Researcher: The surface this nanobody covers on ureidoglycolate lyase is a patch of strands and neighbouring loops, mixing hydrophobic and polar side chains.

The target is: MEGENGAVGLSIFHNLLPTLMPFKIEMLERHPLGSQSFVPLARQKILIVVALPLDQQHPHEQQISAFISNGQQSIIYHQGVWHHPLITLEANSDFLVIDRIGEGQNCDIYMLSQPVLVVEPCV

The starting nanobody is: QVQLVESGGALVQPGGSLRLSCAASGFTVSSADVRWYRQAPGKEREWVAGMYRGDGSTSYEDSVKGRFTISRDDARNTVYLQMNSLKPEDTAVYYCNVFLGQFYWGQGTQVTVSS

Here is the predicted structure of the unmutated complex.
């Protein structure tokens, strides 16, 4: 946990187009220096893709999960949780983002060894 | 219409410098996470650097930290990659990309580091 030069930031996340299913997941990201929250501005449906860790530096590629939200809830990724950039199922989807701003590397990227196909969300 | 156009790739000697540009249209670079990737011949595409939306927080792959700097010019809607102390292993096609519900890629720009 590091708050040396970190502060709370507010920004808008905007997806122009809906993500069509099935969708090929090829990468994951994480924010090692703070949590990240997404607040839907218009109850937009989203697909949340997360992975369990394999170790302190890598996600477990066989433990990727996808969940659907109806847009009535905010999402919080805890510090260091591996996830895909927010997948929205409706066009012109806007979210208020609350996360850390400041110095330091706060976005790790992991390229999957094999792409993972998301075909239908769990109900 | 979303487009990303990379430029600035060239042949340089080891230890040299280059600045790549990623000119964006159809979206505002300050409202998106813009990332640089590279792909060397016969290798998988790998992530190099990224810039977060909003305040422009940056991140780098370990092998380029301290040598590469990503930056953004909001007035020109352009993202840059300043590459210093270039090594032969930096030889690749460099791409910028963005996710706006689907991934958009540029056509790439060739960087060659050779004596």
């Amino acid at each position: 946990m590091e708050g040396e030069n970190g502060a709370v930031g507010l920004s808008i996340f905007h997806n122009l187009l809906p993500t069509l299913m099935p969708f090929k997941i090829e990468m994951l990201e994480r924010h090692p220096l703070g949590s990240q929250s997404f607040v839907p501005l218009a109850r937009q449906k989203i697909l949340i893709v997360v992975a369990l860790p394999l170790d302190q530096q890598h996600p477990h590629e066989q433990q990727i999960s996808a969940f659907i939200s109806n847009g009535q809830q905010s999402i919080i990724y805890h510090q260091g949780v591996w996830h895909h950039p927010l997948i929205t199922l409706e066009a012109n989807s806007d979210f208020l983002v609350i996360d850390r701003i400041g110095e330091g590397q706060n976005c790790d990227i992991y390229m999957l060894s094999q792409p993972v196909l998301v075909v239908e969300p769990c109900v | 219409q979303v487009q990303l156009v990379e430029s600035g790739g060239a042949l340089v000697q080891p230890g040299g410098s280059l600045r790549l540009s990623c000119a964006a249209s159809g979206f505002t670079v300050s409202s998106a996470d813009v990332r640089w990737y590279r792909q060397a011949p016969g290798k998988e595409r790998e992530w190099v650097a990224g810039m977060y939306r909003g305040d422009g927080s940056t991140s780098y792959e370990d092998s380029v930290k301290g040598r590469f700097t990503i930056s953004r010019d909001d007035a020109r809607n352009t993202v840059y990659l300043q590459m210093n102390s270039l090594k032969p292993e930096d030889t690749a096609v460099y791409y910028c990309n963005v996710f706006l519900g689907q991934f958009y890629w540029g056509q790439g720009t060739q960087v060659t580091v050779s004596s």

Numbering runs sequentially along each chain, without an antibody scheme. How is each swap judged?

Modeller: Every structure and effect here comes from a computed prediction of the interface, and none is measured. Each candidate is compared with the baseline, the best design so far.

Researcher: The binder's Asp55, in CDR2, rests against the target's Ile101. What verdict would you give D55E?

Modeller: Neutral; predicted binding is flat, and the baseline stays. Glu55 also rests on Ile101, so the same charge on a longer side chain apparently adds little.

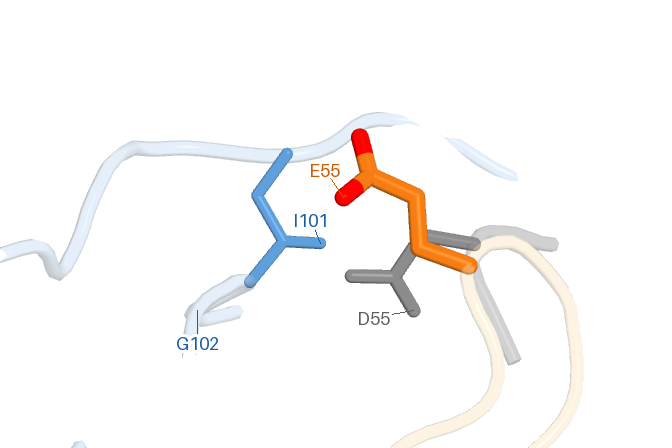
D55E beside target Ile101 and Gly102, with the old side chain gray, the new one orange and target residues blue. These views use one predicted model apiece and draw its polar contacts as dashes; some don't hold up in repeat predictions, and the text doesn't count them.

Researcher: In CDR3, Gly101 hydrogen-bonds through its backbone to target Asn15 and Thr19. Say what G101A does to the interaction.

Modeller: It loosens the predicted interaction, so glycine stays. No reliable bound arrangement emerges. The loop may need a backbone shape or close approach that even a methyl group hinders.

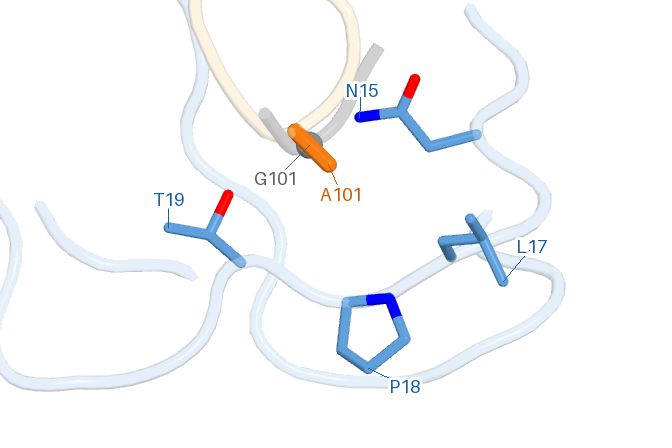
G101A with target Asn15, Leu17, Pro18 and Thr19.

Researcher: Thr58 in CDR2 only grazes target Gly104 and Gln105. How would T58Y change engagement?

Modeller: It leaves modelled engagement about the same and is not kept. Tyr58 lies against target Glu103, while binder Tyr52 loses contact with target His31, so gain and loss may cancel.

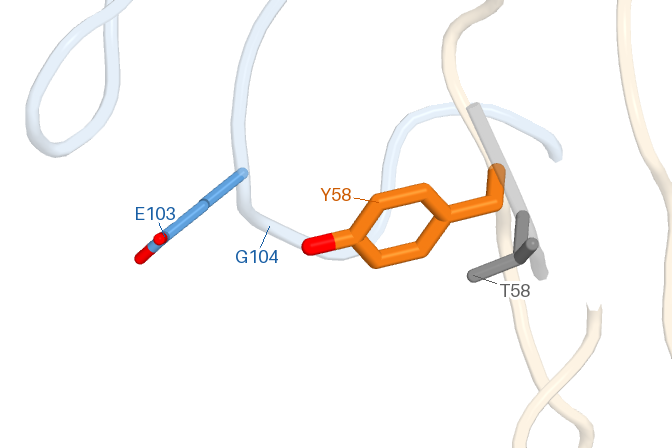
T58Y with target Glu103 and Gly104.

Researcher: Phe99 in CDR3 sits against target Phe23, His84 and Pro85. Does F99Y make the binder stick better?

Modeller: Yes, it improves predicted binding and becomes the baseline. Tyr99 keeps His84 and Pro85, trades Phe23 for target Phe13 and Leu86, and hydrogen-bonds to target Thr19 and the Leu86 backbone. Elsewhere, binder Gln102 gains a hydrogen bond to the backbone of target Pro18, and binder Tyr52 leaves target His31. The hydroxyl probably satisfies polar partners while the ring continues to fill the site.

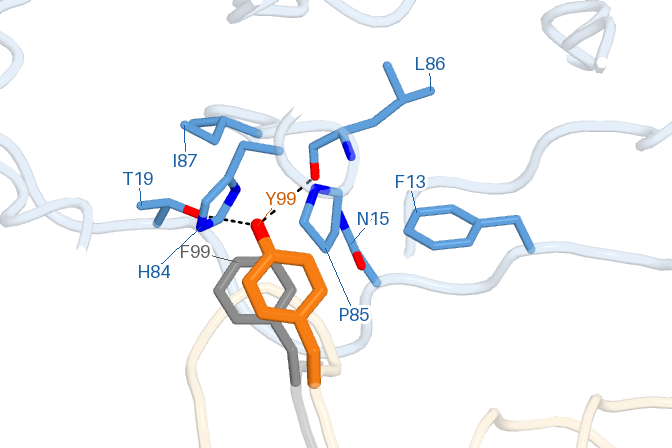
F99Y with target residues including Phe13, Thr19, His84, Pro85 and Leu86.

Researcher: Next along CDR3, Leu100 pairs backbone to backbone with target Leu16 and Leu17. What is your verdict on L100A?

Modeller: Unfavourable; predicted binding goes down, and leucine stays. Ala100 keeps only the bond to Leu17. Binder Tyr104 gains contact with that leucine, but binder Tyr99 loses target Phe13. The larger hydrophobic side chain may help hold the loop in position for backbone pairing.

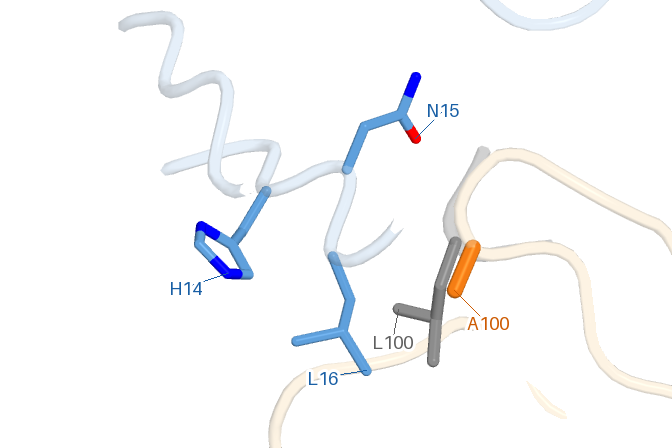
L100A with target His14, Asn15 and Leu16.

Researcher: Arg53 in CDR2 hydrogen-bonds to target Ser11 and leans on Phe13. What does R53F do to the interaction?

Modeller: It loosens the modelled interaction and is dropped. Phe53 touches target Ser11, Phe13 and Val97, but the hydrogen bond is gone. Added ring contact seems a poor exchange for a flexible chain with a charged tip.

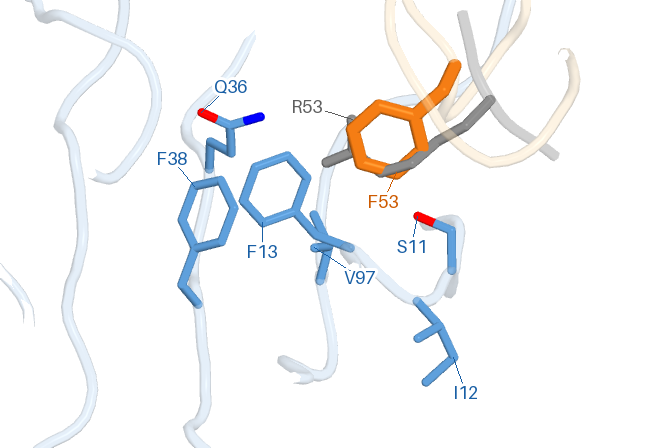
R53F with target residues including Ser11, Phe13 and Val97.

Researcher: Gln102 in CDR3 touches target Leu17 and bonds to the Pro18 backbone. How would Q102M affect engagement?

Modeller: It weakens predicted engagement, so glutamine remains. Met102 still touches Leu17 but has no side-chain amide to donate a hydrogen bond, which likely explains the loss.

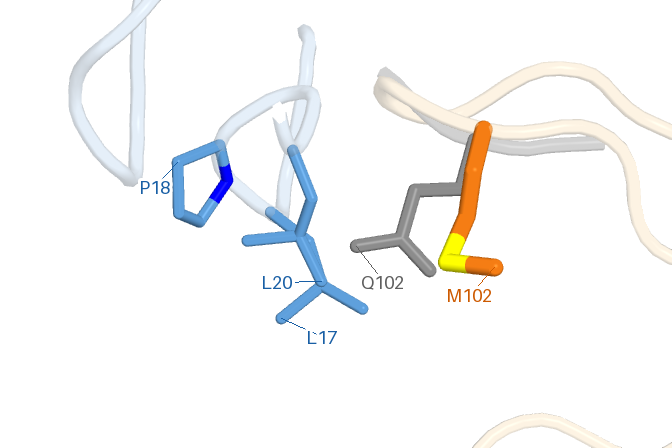
Q102M with target Leu17, Pro18 and Leu20.

Researcher: Back at binder Leu100, with its backbone bonds to target Leu16 and Leu17, does L100K improve binding?

Modeller: No, it makes predicted binding far worse, and the baseline stands. The candidate cannot be placed confidently on the target. Taken with alanine, this suggests that the position needs hydrophobic bulk, and that adding charge costs more than trimming the side chain.

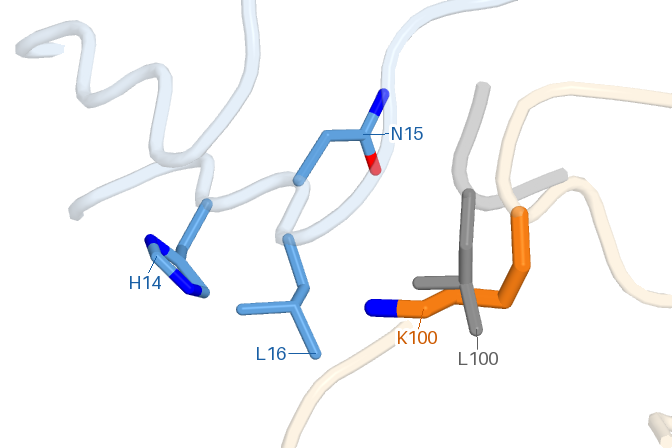
L100K with target His14, Asn15 and Leu16.

Researcher: And your verdict on G101N, at the binder glycine whose backbone bonds to target Asn15 and Thr19?

Modeller: Very unfavourable; computed binding falls sharply, and glycine is retained. There is no trustworthy pose to read contacts from. Since both alanine and asparagine lose, the difficulty is plausibly having a side chain here at all.

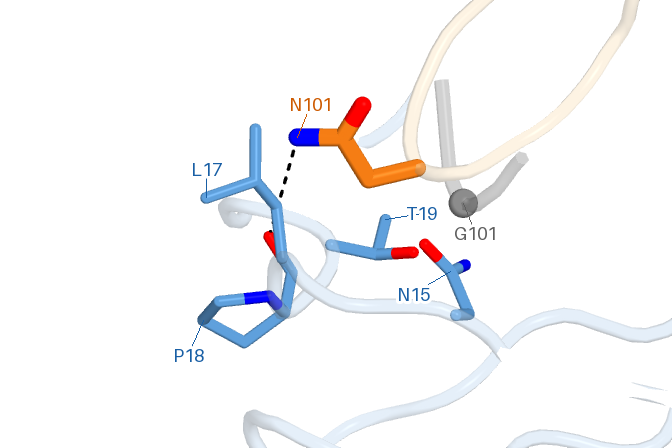
G101N with target Asn15, Leu17, Pro18 and Thr19.

Researcher: Ser30 in CDR1 makes no consistent contact with the target. Say what S30R does.

Modeller: It tightens the predicted interaction and joins F99Y in the baseline. Arg30 has no consistent target partner either, so the contacts do not explain the gain.

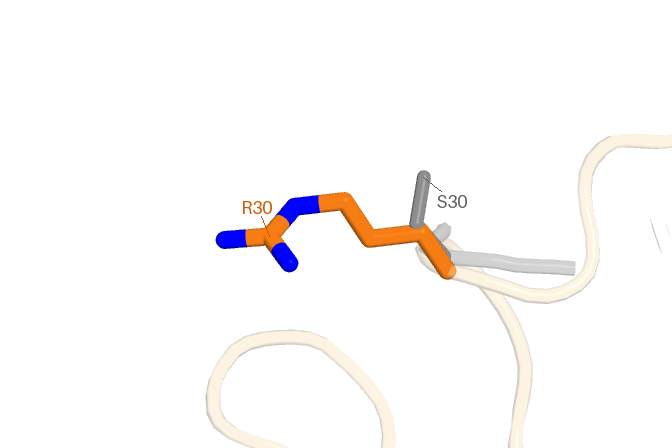
S30R, with no target residue near enough to draw.

Researcher: In this baseline, Tyr52 of CDR2 hydrogen-bonds to target Gln36 and Asp99 and presses against the latter. How would Y52M change engagement?

Modeller: It strengthens modelled engagement and is carried forward. Met52 gives up those bonds and settles against target Cys107, while binder Tyr99 regains packing against target Leu86, a contact that comes and goes. A flexible, nonpolar side chain may fit here more easily than the ring. Hydrogen bonds need not be a net gain, since their partners must first shed water.

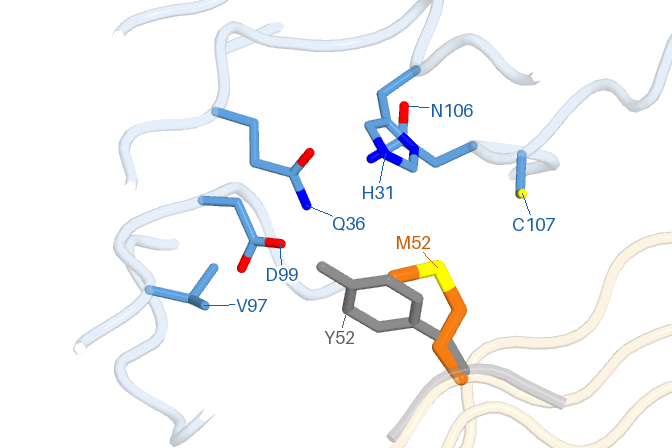
Y52M with target residues including Gln36, Asp99 and Cys107.

Researcher: Asp33 in CDR1 has no lasting target contact in the baseline. Does D33H make the binder stick better?

Modeller: No, predicted binding is far worse, so aspartate stays. His33 has no lasting contact either, leaving the drop unexplained by contacts. In the starting design Asp33 lies near the like-charged target Glu29, yet removing its charge this way brings no benefit. It might support the binder's own loops or position the nearby binder Arg35.

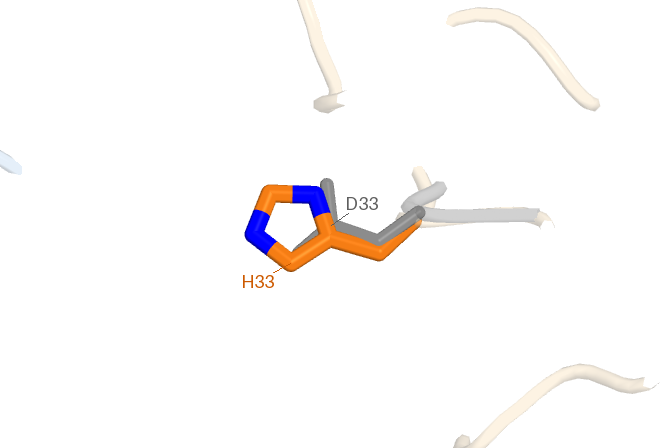
D33H, with no target residue within drawing distance.

Researcher: Ser59 in CDR2 nestles against target Gln105 and Cys107 and hydrogen-bonds to the Cys107 backbone. What verdict does S59M get?

Modeller: Strongly unfavourable; expected binding drops steeply, and serine is kept. Met59 touches the same residues without the hydrogen bond. Binder Lys65 gains a bond to Gln105, while binder Tyr99 loses its packing against target Leu86. A small hydroxyl side chain probably suits this close approach to the target's backbone.

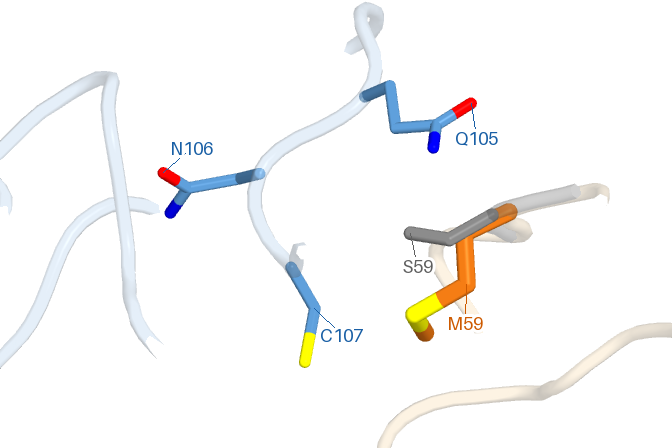
S59M with target Gln105, Asn106 and Cys107.

Researcher: Ser31 in CDR1 just brushes target Ile12. What does S31Q do to the interaction?

Modeller: Nothing notable; the predicted interaction holds, and the baseline is unchanged. Gln31 brushes target His14 instead. Binder Arg53 leaves target Ser11 and bonds to Asn15 and the His14 backbone, and binder Leu100 gains packing against target Leu16. However, binder Tyr99 loses target Phe13, and binder Gly101 loses its bond to Asn15. The rearrangements appear to balance.

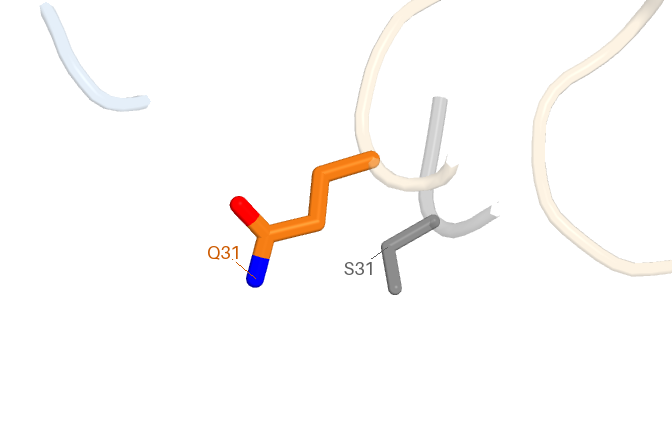
S31Q, with no target residue close enough to show.

Researcher: Binder Tyr99 lies among target Phe13, His84, Pro85 and Leu86, bonding to Thr19 and the Leu86 backbone. How would Y99E alter engagement?

Modeller: It greatly weakens predicted engagement and is discarded. No dependable bound structure results. Glutamate can accept hydrogen bonds, but it removes the ring and would likely bury a charge. With phenylalanine workable and tyrosine better, the site seems to want an aromatic ring first and a hydroxyl second.

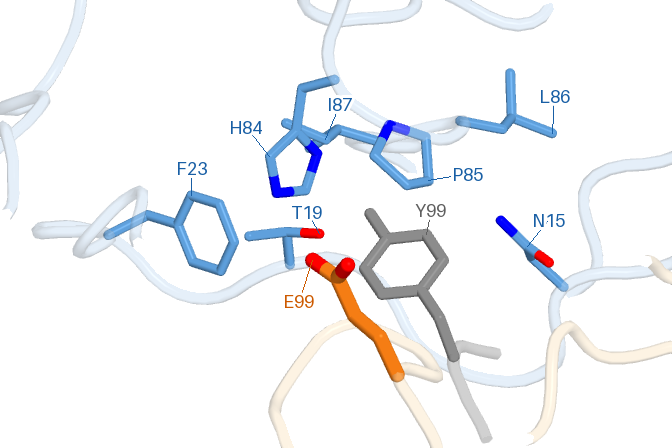
Y99E with target residues including Thr19, Phe23, His84, Pro85 and Leu86.

Researcher: Arg35 in CDR1 forms a salt bridge with target Glu29 and lies against Ile109. Does R35Y help the binder stick?

Modeller: No, it makes computed binding much worse, and arginine remains. Tyr35 still touches Ile109 and hydrogen-bonds to Glu29, but the salt bridge is lost. The positive charge is probably what matters opposite this acid.

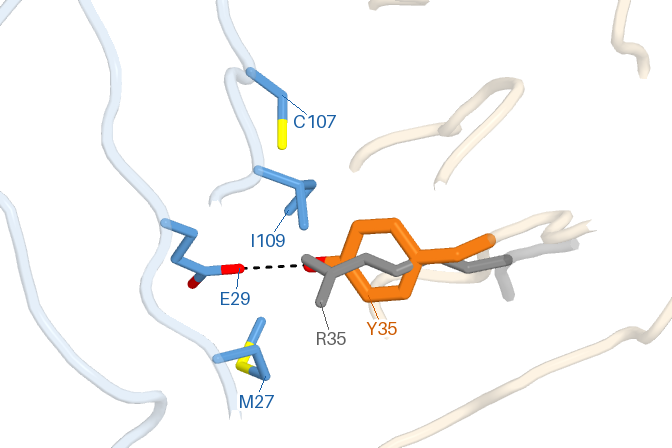
R35Y with target Met27, Glu29, Cys107 and Ile109.

Researcher: Which design comes out best overall?

Modeller: The one carrying S30R/Y52M/F99Y. Its predicted binding is far better than the starting design's, and its interface is modelled with confidence.

Its sequence is: QVQLVESGGALVQPGGSLRLSCAASGFTVRSADVRWYRQAPGKEREWVAGMMRGDGSTSYEDSVKGRFTISRDDARNTVYLQMNSLKPEDTAVYYCNVYLGQFYWGQGTQVTVSS

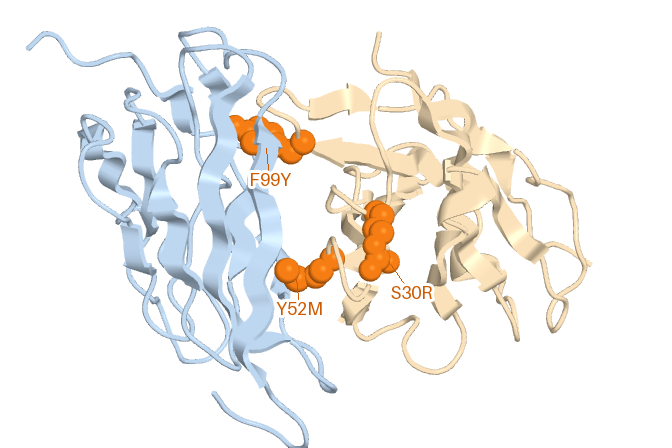
The whole final complex, with the target pale blue, the binder pale orange and the S30R/Y52M/F99Y side chains as orange spheres.

Researcher: So what does this target want from a binder?

Modeller: The predictions favour a CDR3 fitted closely to the target from Asn15 to Thr19. That means a ring with a hydroxyl at binder position 99, hydrophobic leucine at 100, glycine at 101 and a hydrogen-bonding amide at 102.

Elsewhere in the binder, they favour a positive charge at 35 facing target Glu29, flexible methionine at 52 and small, polar serine at 59 against target Cys107, and arginine over phenylalanine at 53. Arg30 and Asp33 are preferred for reasons the contacts do not reveal. Binder Tyr37, Trp47 and Phe103 supply aromatic packing but are untested, while 31, 55 and 58 tolerate the swaps tried.

They argue against a side chain at 101, charge at 99 or 100, and giving up the salt bridge or hydrogen bonds to the target's backbone, even where the packing survives.